Point mutants of a minibinder against a Nudix hydrolase domain-containing protein

The target was a Nudix hydrolase domain-containing protein.

Target sequence: MPVTGDQIAALPLRWEGDGSVSVLMVTSRDTGRWVMPKGWEMDGKKPWHAAEIEALEEAGAKGHIGRDCIGTYRYPKIMGDGRVIPCRVRVYPMVVEELLRDWKERKQRVRKWFTPKAAAKRVDEQELADLLMTLHKKPTRQSALRTLLKAVG

Starting binder sequence: QPDKGVLTDPQFLQFWLTFIPQYMARRRAAAIDGDMSPGDADVAVTPANDPYLRALVRPAEELRERIRRRQ

This is the structural model for those sequences.
Amino acid sequence: MPVTGDQIAALPLRWEGDGSVSVLMVTSRDTGRWVMPKGWEMDGKKPWHAAEIEALEEAGAKGHIGRDCIGTYRYPKIMGDGRVIPCRVRVYPMVVEELLRDWKERKQRVRKWFTPKAAAKRVDEQELADLLMTLHKKPTRQSALRTLLKAVG
Amino acid sequence: QPDKGVLTDPQFLQFWLTFIPQYMARRRAAAIDGDMSPGDADVAVTPANDPYLRALVRPAEELRERIRRRQ
């Protein structure tokens, strides 16, 4: 019987000065496909804090993580023993203030800035692509991002 | 209160079968969008040439058969 896995992700963002945002993406260690920095929930940590840690470790990204989930997506995750489980990923927006030149997974992953539209074209998951498209043109229509901007402002 | 986040076998199969066609379409669209040569864009996304797709197809068929036998 399948078991739902629970993961968290950071959506690392940069304001471009014209009201738009760019999204920082990383390549998956397993497939080389573009993904958000993500990992399993961490025992004893808030989900947004776990997402912040994944952004630091996978992408070398530091800044302010939002505490409101901006969306979720699902994908079939292949486990080490070959089983496939349905995995849910909760996504937390992050305003990036610094990209480290040396970080934990630098040698294993590529990182790159994309427009939300370009990011949406590159991810494997339709639900994640749909989430990224909500950031196209007027990203502040997302309430979680408005809340984050108020907290940093 | 109804349970949330736990999928029944039919719900998981439906999700899986929805995901696979979308994944294939997205892989092909990404290849066309300029990160690959035109020759690579003609290669079909199949279990033979995509390890992730290969890993997904057999378990989905096994799950479908399990659900069918329960009916």

All structures and outcomes here were computed predictions, and none was measured by experiment.

1. R26Y changed an arginine in binder helix 1 that hydrogen-bonded to target Gln126 and to the backbone of target Ala120 and Val123. The mutant's predicted grip was far looser than that of the starting design, which remained the incumbent. It could not be placed reliably on the target. A rigid ring probably could not reproduce arginine's bonds to the backbone.

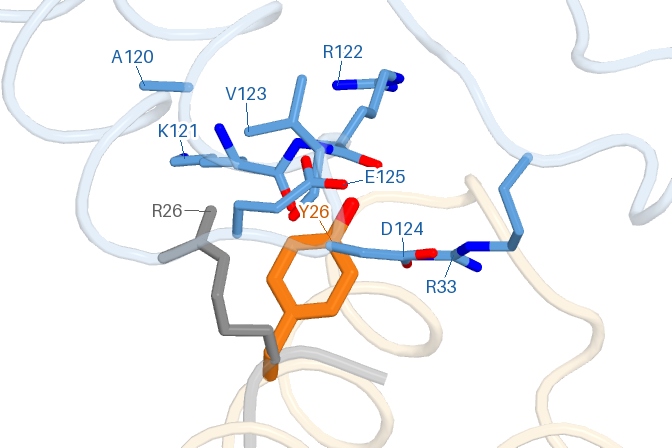
R26Y laid onto the incumbent's pose, with the old side chain gray, the new one orange and target residues, including Ala120, Val123 and Asp124, blue. Dashes in these pictures mark polar contacts in a single prediction; the description keeps to bonds found in a majority of the models.

2. F19M replaced a helix 1 phenylalanine that rested against target Tyr75, Pro76 and Glu125. The mutation greatly reduced predicted binding. No dependable bound structure emerged, though flexible methionine may have been a poor substitute for a flat ring against tyrosine and proline.

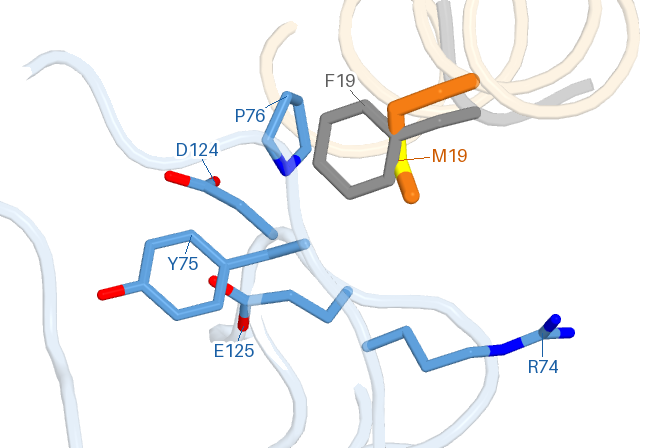
F19M beside target Tyr75, Pro76 and Glu125.

3. R26W put tryptophan in place of the arginine that bonded to target Ala120, Val123 and Gln126. The computed verdict on binding was a large loss. The mutant's position was uncertain. Tryptophan can donate a hydrogen bond, but presumably lacked the flexible, positively charged tip suited to these backbone oxygens.

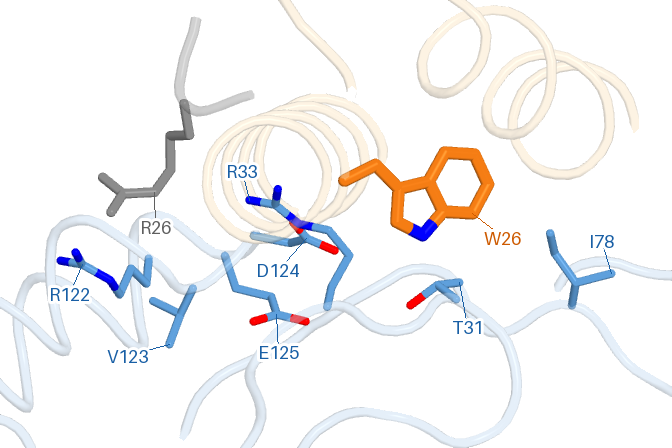
R26W laid onto the incumbent's pose, near target Arg122, Val123 and Asp124.

4. F19I exchanged the ring lying on target Tyr75, Pro76 and Glu125 for a branched aliphatic side chain. This mutant was expected to bind far less avidly than the incumbent. Ile19 reached only Pro76; elsewhere, binder Phe15 gained target Pro86 and binder Phe12 lost target Ile85. Hydrophobicity alone seemed insufficient without the ring's breadth.

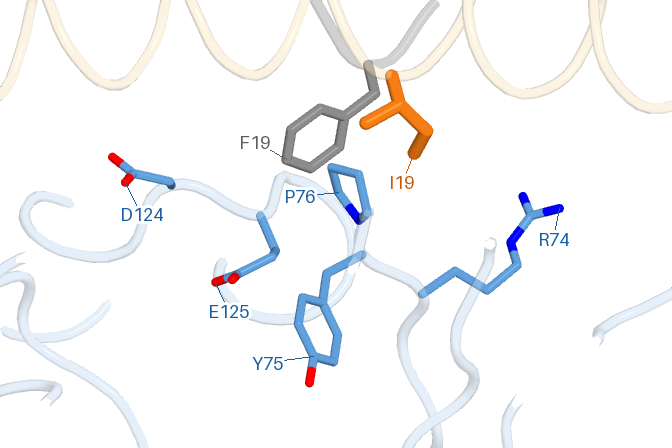
F19I with target Tyr75, Pro76 and Glu125.

5. F19H offered a different aromatic ring to the same target patch of Tyr75, Pro76 and Glu125. The binder carrying it fell far short of the incumbent in modelled binding. Its contacts could not be assigned with confidence, but histidine was plausibly too small and polar to stand in for phenylalanine.

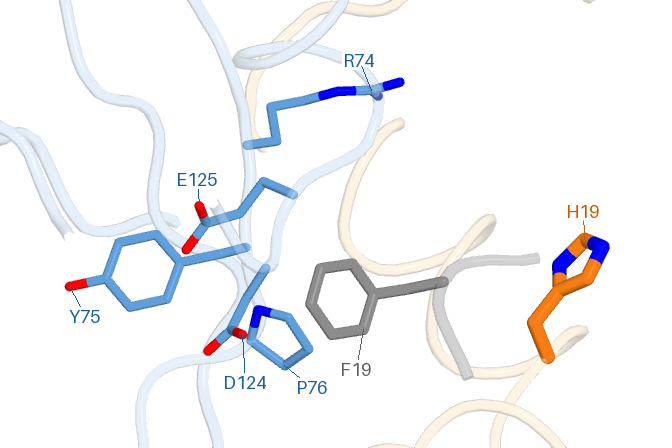
F19H laid onto the incumbent's pose, near target Tyr75, Pro76 and Glu125.

6. P59T replaced a proline in binder helix 3 that touched Val84 on a target strand. The predicted grip was tighter, and the mutant became the incumbent. Thr59 still touched Val84. Binder Val6, Phe15 and Trp16 picked up target Met1, Pro86 and Ile85, respectively, while binder Phe12 lost target Ile85 and binder Leu56 lost Val84. Removing proline may have relaxed the helix while threonine preserved the local fit.

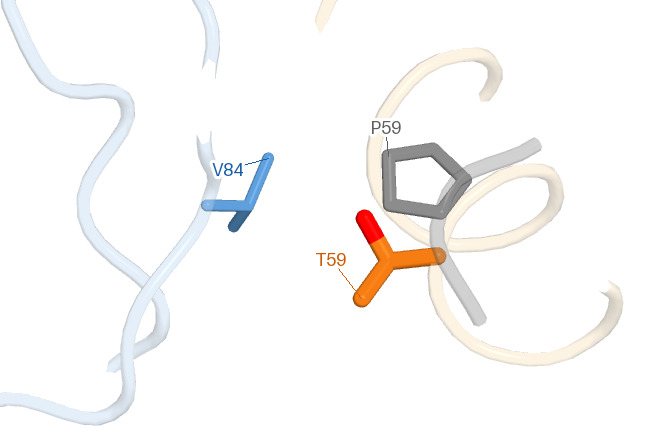
P59T beside target Val84.

7. R26A cut back to a methyl group the helix 1 side chain that bonded to target Ala120, Val123 and Gln126. The effect was a steep drop in predicted binding. No trustworthy placement was obtained. Alanine adds no bulk, so the likely cause was the removal of arginine's interactions.

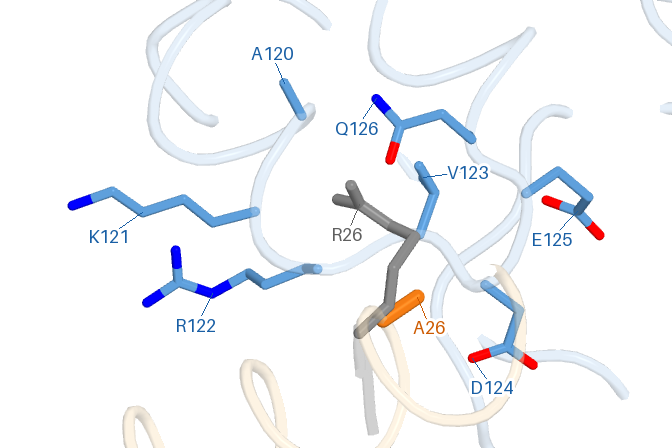
R26A laid onto the incumbent's pose, near target Ala120, Val123 and Gln126.

8. Q1V altered the binder's first residue, in a loop that only grazed target Arg88. The computed call was no real change in binding, and the incumbent stayed. Val1 made no lasting contact, suggesting that this terminal position contributed little.

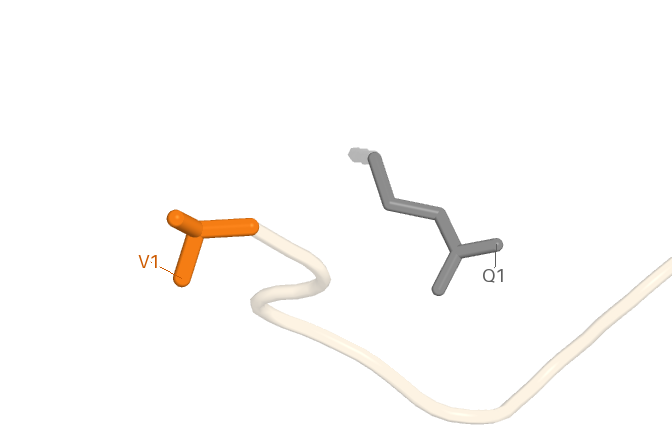
Q1V with the old binder laid onto the new pose and no target residue near enough to draw.

9. T59L swapped the helix 3 threonine resting on target Val84 for leucine. The mutant was predicted to bind less avidly than the incumbent. Although larger and more hydrophobic, Leu59 only brushed Val84, so its shape apparently fitted this spot less well.

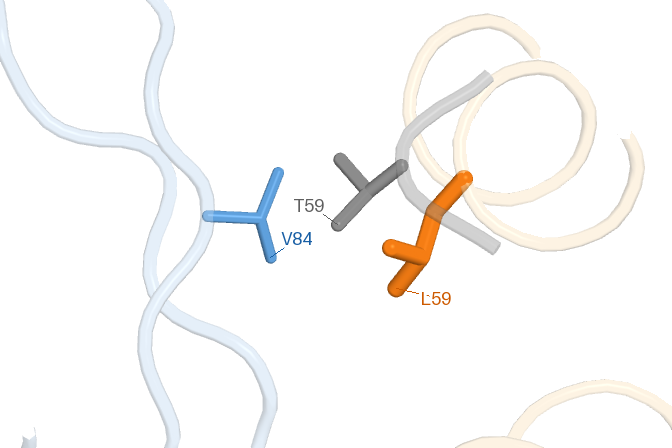
T59L next to target Val84.

10. W16L shrank a helix 1 tryptophan that spanned target Pro76, Val84, Ile85 and Pro86. The binder carrying it outperformed the incumbent in predicted binding and took its place. Leu16 touched only Pro76. Binder Phe12 gained packing against target Val84 and Ile85 while leaving target Pro2, and binder Val6 left target Met1. A smaller residue may have let Phe12 settle against the strand.

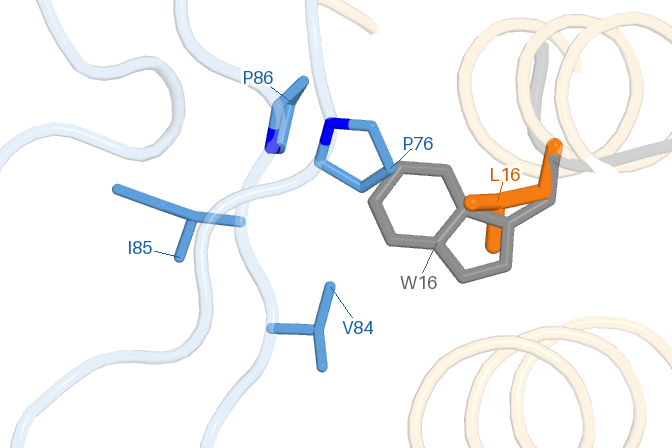
W16L among target Pro76, Val84, Ile85 and Pro86.

11. L7A shortened a leucine in the binder's opening loop that leaned on target Pro86. The modelled grip was neither tighter nor looser, so leucine was retained. Ala7 made only glancing contact with target Pro2, Thr4 and Pro86, implying that leucine's packing was dispensable.

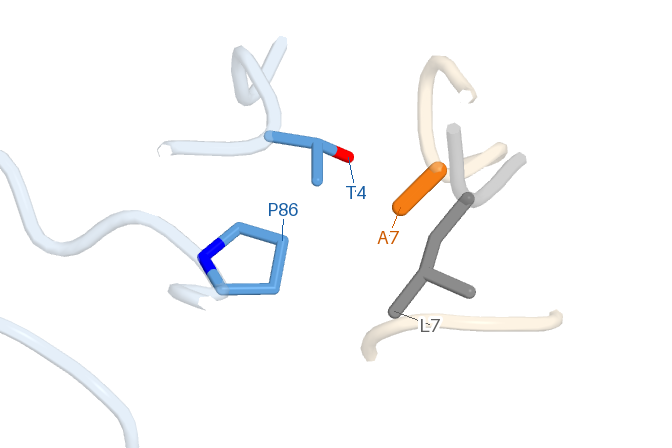
L7A near target Thr4 and Pro86.

12. D35G removed a binder loop aspartate that had formed a salt bridge with target Arg122 in the starting design, but only skimmed target Lys121 and Arg122 in the incumbent. The mutation improved predicted binding and was carried forward. Gly35 had no stable target contact, so the contacts did not explain the gain. Glycine's backbone freedom may have eased the loop's conformation.

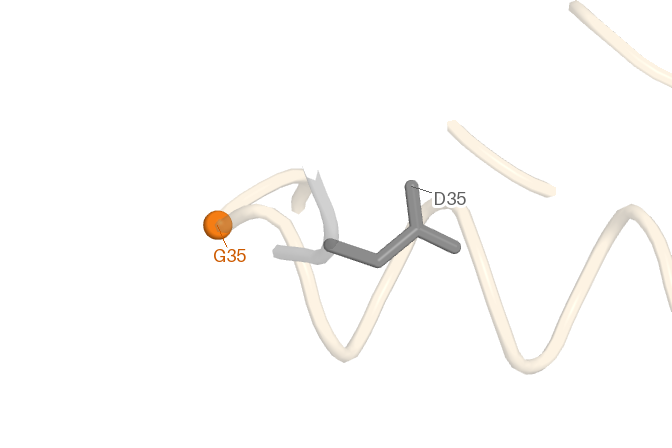
D35G with the old binder laid onto the new pose and no target residue close enough to appear.

13. R26K substituted lysine for the arginine that hydrogen-bonded to target Gln126 and the backbone of target Ala120 and Val123. The prediction was for essentially unchanged binding, and arginine stayed. Lys26 kept the backbone bonds, lost the bond to Gln126 and lay along target Val123, Asp124 and Glu125. A long, positive donor reaching the backbone thus appeared to matter more than the Gln126 bond.

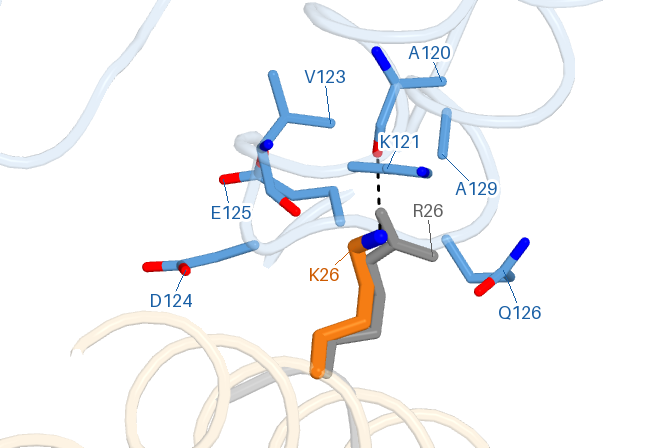
R26K with target Ala120, Val123, Asp124, Glu125 and Gln126.

14. F12V put valine in place of a helix 1 ring that covered target Val84, Ile85 and Pro86. The mutant was expected to bind about as well as the incumbent and was not adopted. Val12 met target Pro2 and Pro86, binder Gly5 gained a backbone-to-backbone hydrogen bond with target Thr4, and binder Leu56 regained Val84. These adjustments may have offset the lost ring.

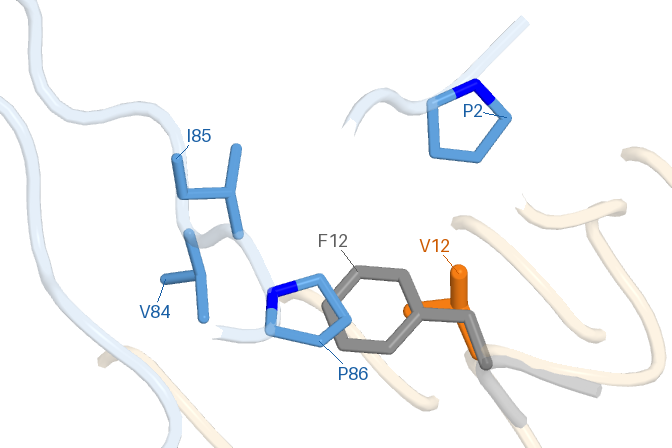
F12V among target Pro2, Val84, Ile85 and Pro86.

15. R26D reversed the charge of the binder residue bonded to target Ala120, Val123 and Gln126. This binder underperformed the incumbent in computed binding. Asp26 lacked those hydrogen bonds and sat against target Asp124, where like charges probably repelled. The contacts did not explain why the penalty was milder than those of tyrosine, tryptophan and alanine, which were tested in earlier incumbents.

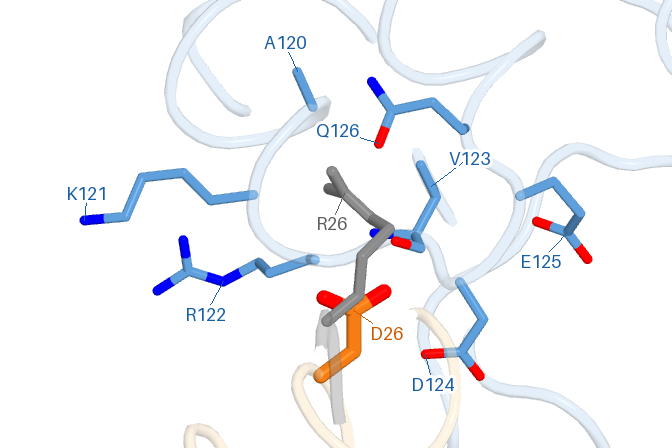
R26D near target Ala120, Val123, Asp124 and Gln126.

16. T59W introduced tryptophan where the helix 3 threonine touched target Val84. The predicted hold was about as tight as before, and threonine was kept. Trp59 lay against target Arg83 and Val84 and hydrogen-bonded to the Val84 backbone. The added contacts brought no net benefit, perhaps because accommodating the large ring carried a cost.

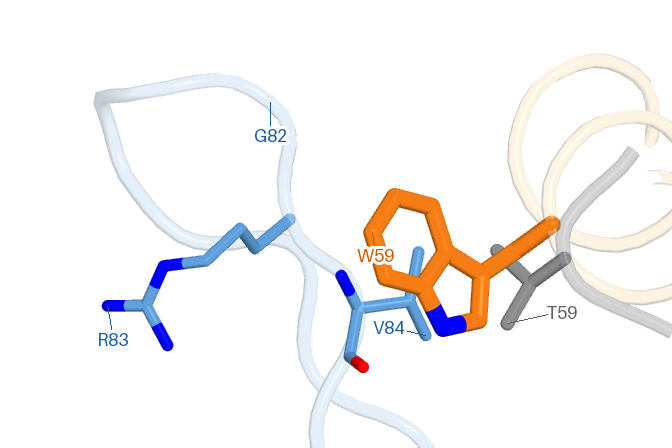
T59W beside target Gly82, Arg83 and Val84.

17. D3S changed an aspartate in the binder's opening loop that lightly touched target Thr4. It did essentially nothing to predicted binding, and the incumbent stood. Ser3 merely grazed target Arg88, consistent with a position at the fringe of the interface.

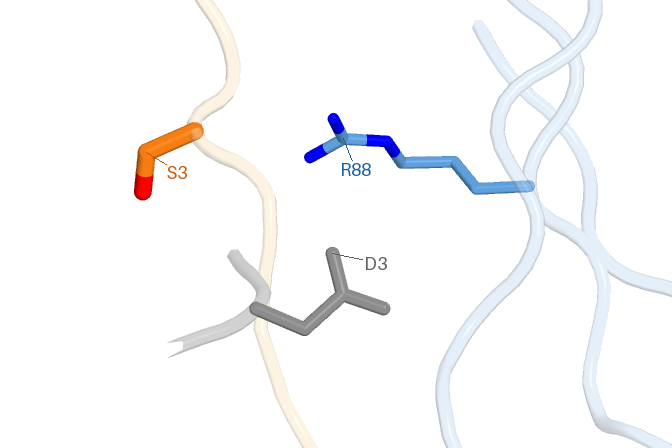
D3S near target Arg88.

18. L16V trimmed the helix 1 leucine that contacted target Pro76. The computed result was no appreciable change in binding, so leucine remained. Val16 had no persistent target contact, which suggested that W16L had helped more by removing bulk than through leucine's own packing.

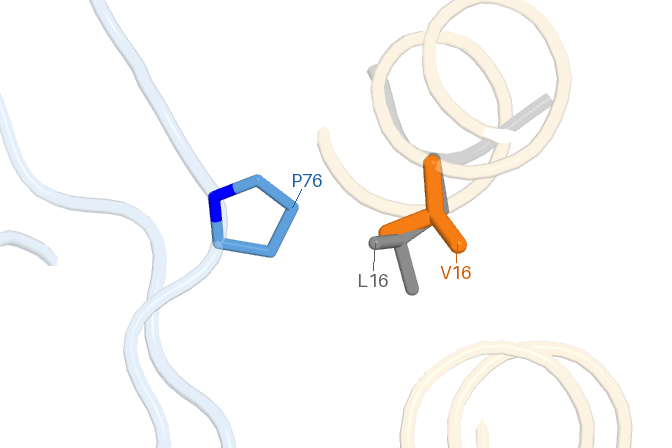
L16V with target Pro76.

19. D33E lengthened an acidic helix 1 residue in marginal contact with target Lys121. The mutant was predicted to bind about as avidly as the incumbent and was not kept. Glu33 formed no steady contact, so the extra reach apparently produced no useful charge pair.

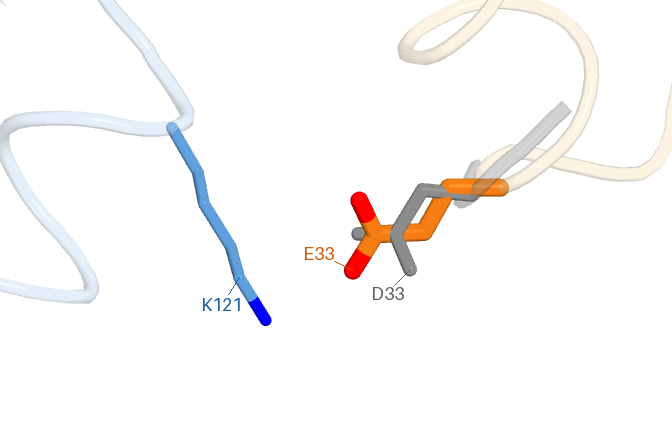
D33E near target Lys121.

The best design overall carried P59T, W16L and D35G. It ranked far above the start in predicted binding, and its interface was modelled with confidence.

Final binder sequence: QPDKGVLTDPQFLQFLLTFIPQYMARRRAAAIDGGMSPGDADVAVTPANDPYLRALVRTAEELRERIRRRQ

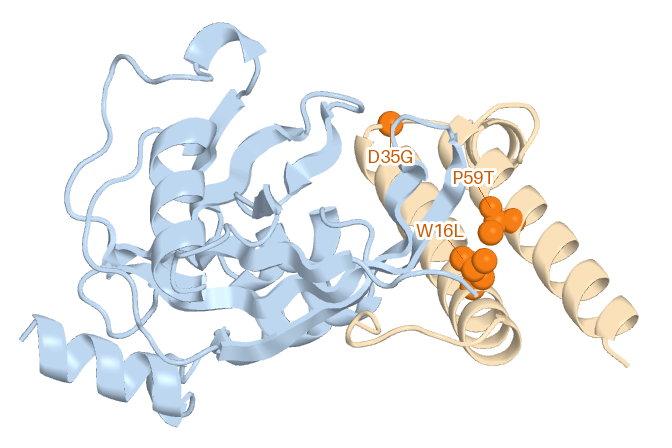
The whole final complex, with the target pale blue, the binder pale orange and the side chains that differ from the start as orange spheres.

The predictions favored a binder anchored by positions 19 and 26 of helix 1. Position 19 called for phenylalanine against target Tyr75, Pro76 and Glu125. Position 26 called for a long, positive side chain, arginine or lysine, bonding to the backbone of target Ala120 and Val123. Around these anchors, binder Phe15 covered target Arg74 through Pro76, binder Arg27 formed a salt bridge with target Asp124, and binder Tyr52 bonded to the backbone of target Pro76, although no mutation tested their importance.

Elsewhere in the binder, the predictions preferred leucine or valine at 16, glycine at loop position 35, and threonine or tryptophan at 59, facing target Val84. Binder positions 1, 3, 7, 12 and 33 each tolerated the one substitution tried. The choices to avoid, by the same predictions, were methionine, isoleucine or histidine at 19; aromatic, very short or acidic side chains at 26; tryptophan at 16; and proline or leucine at 59.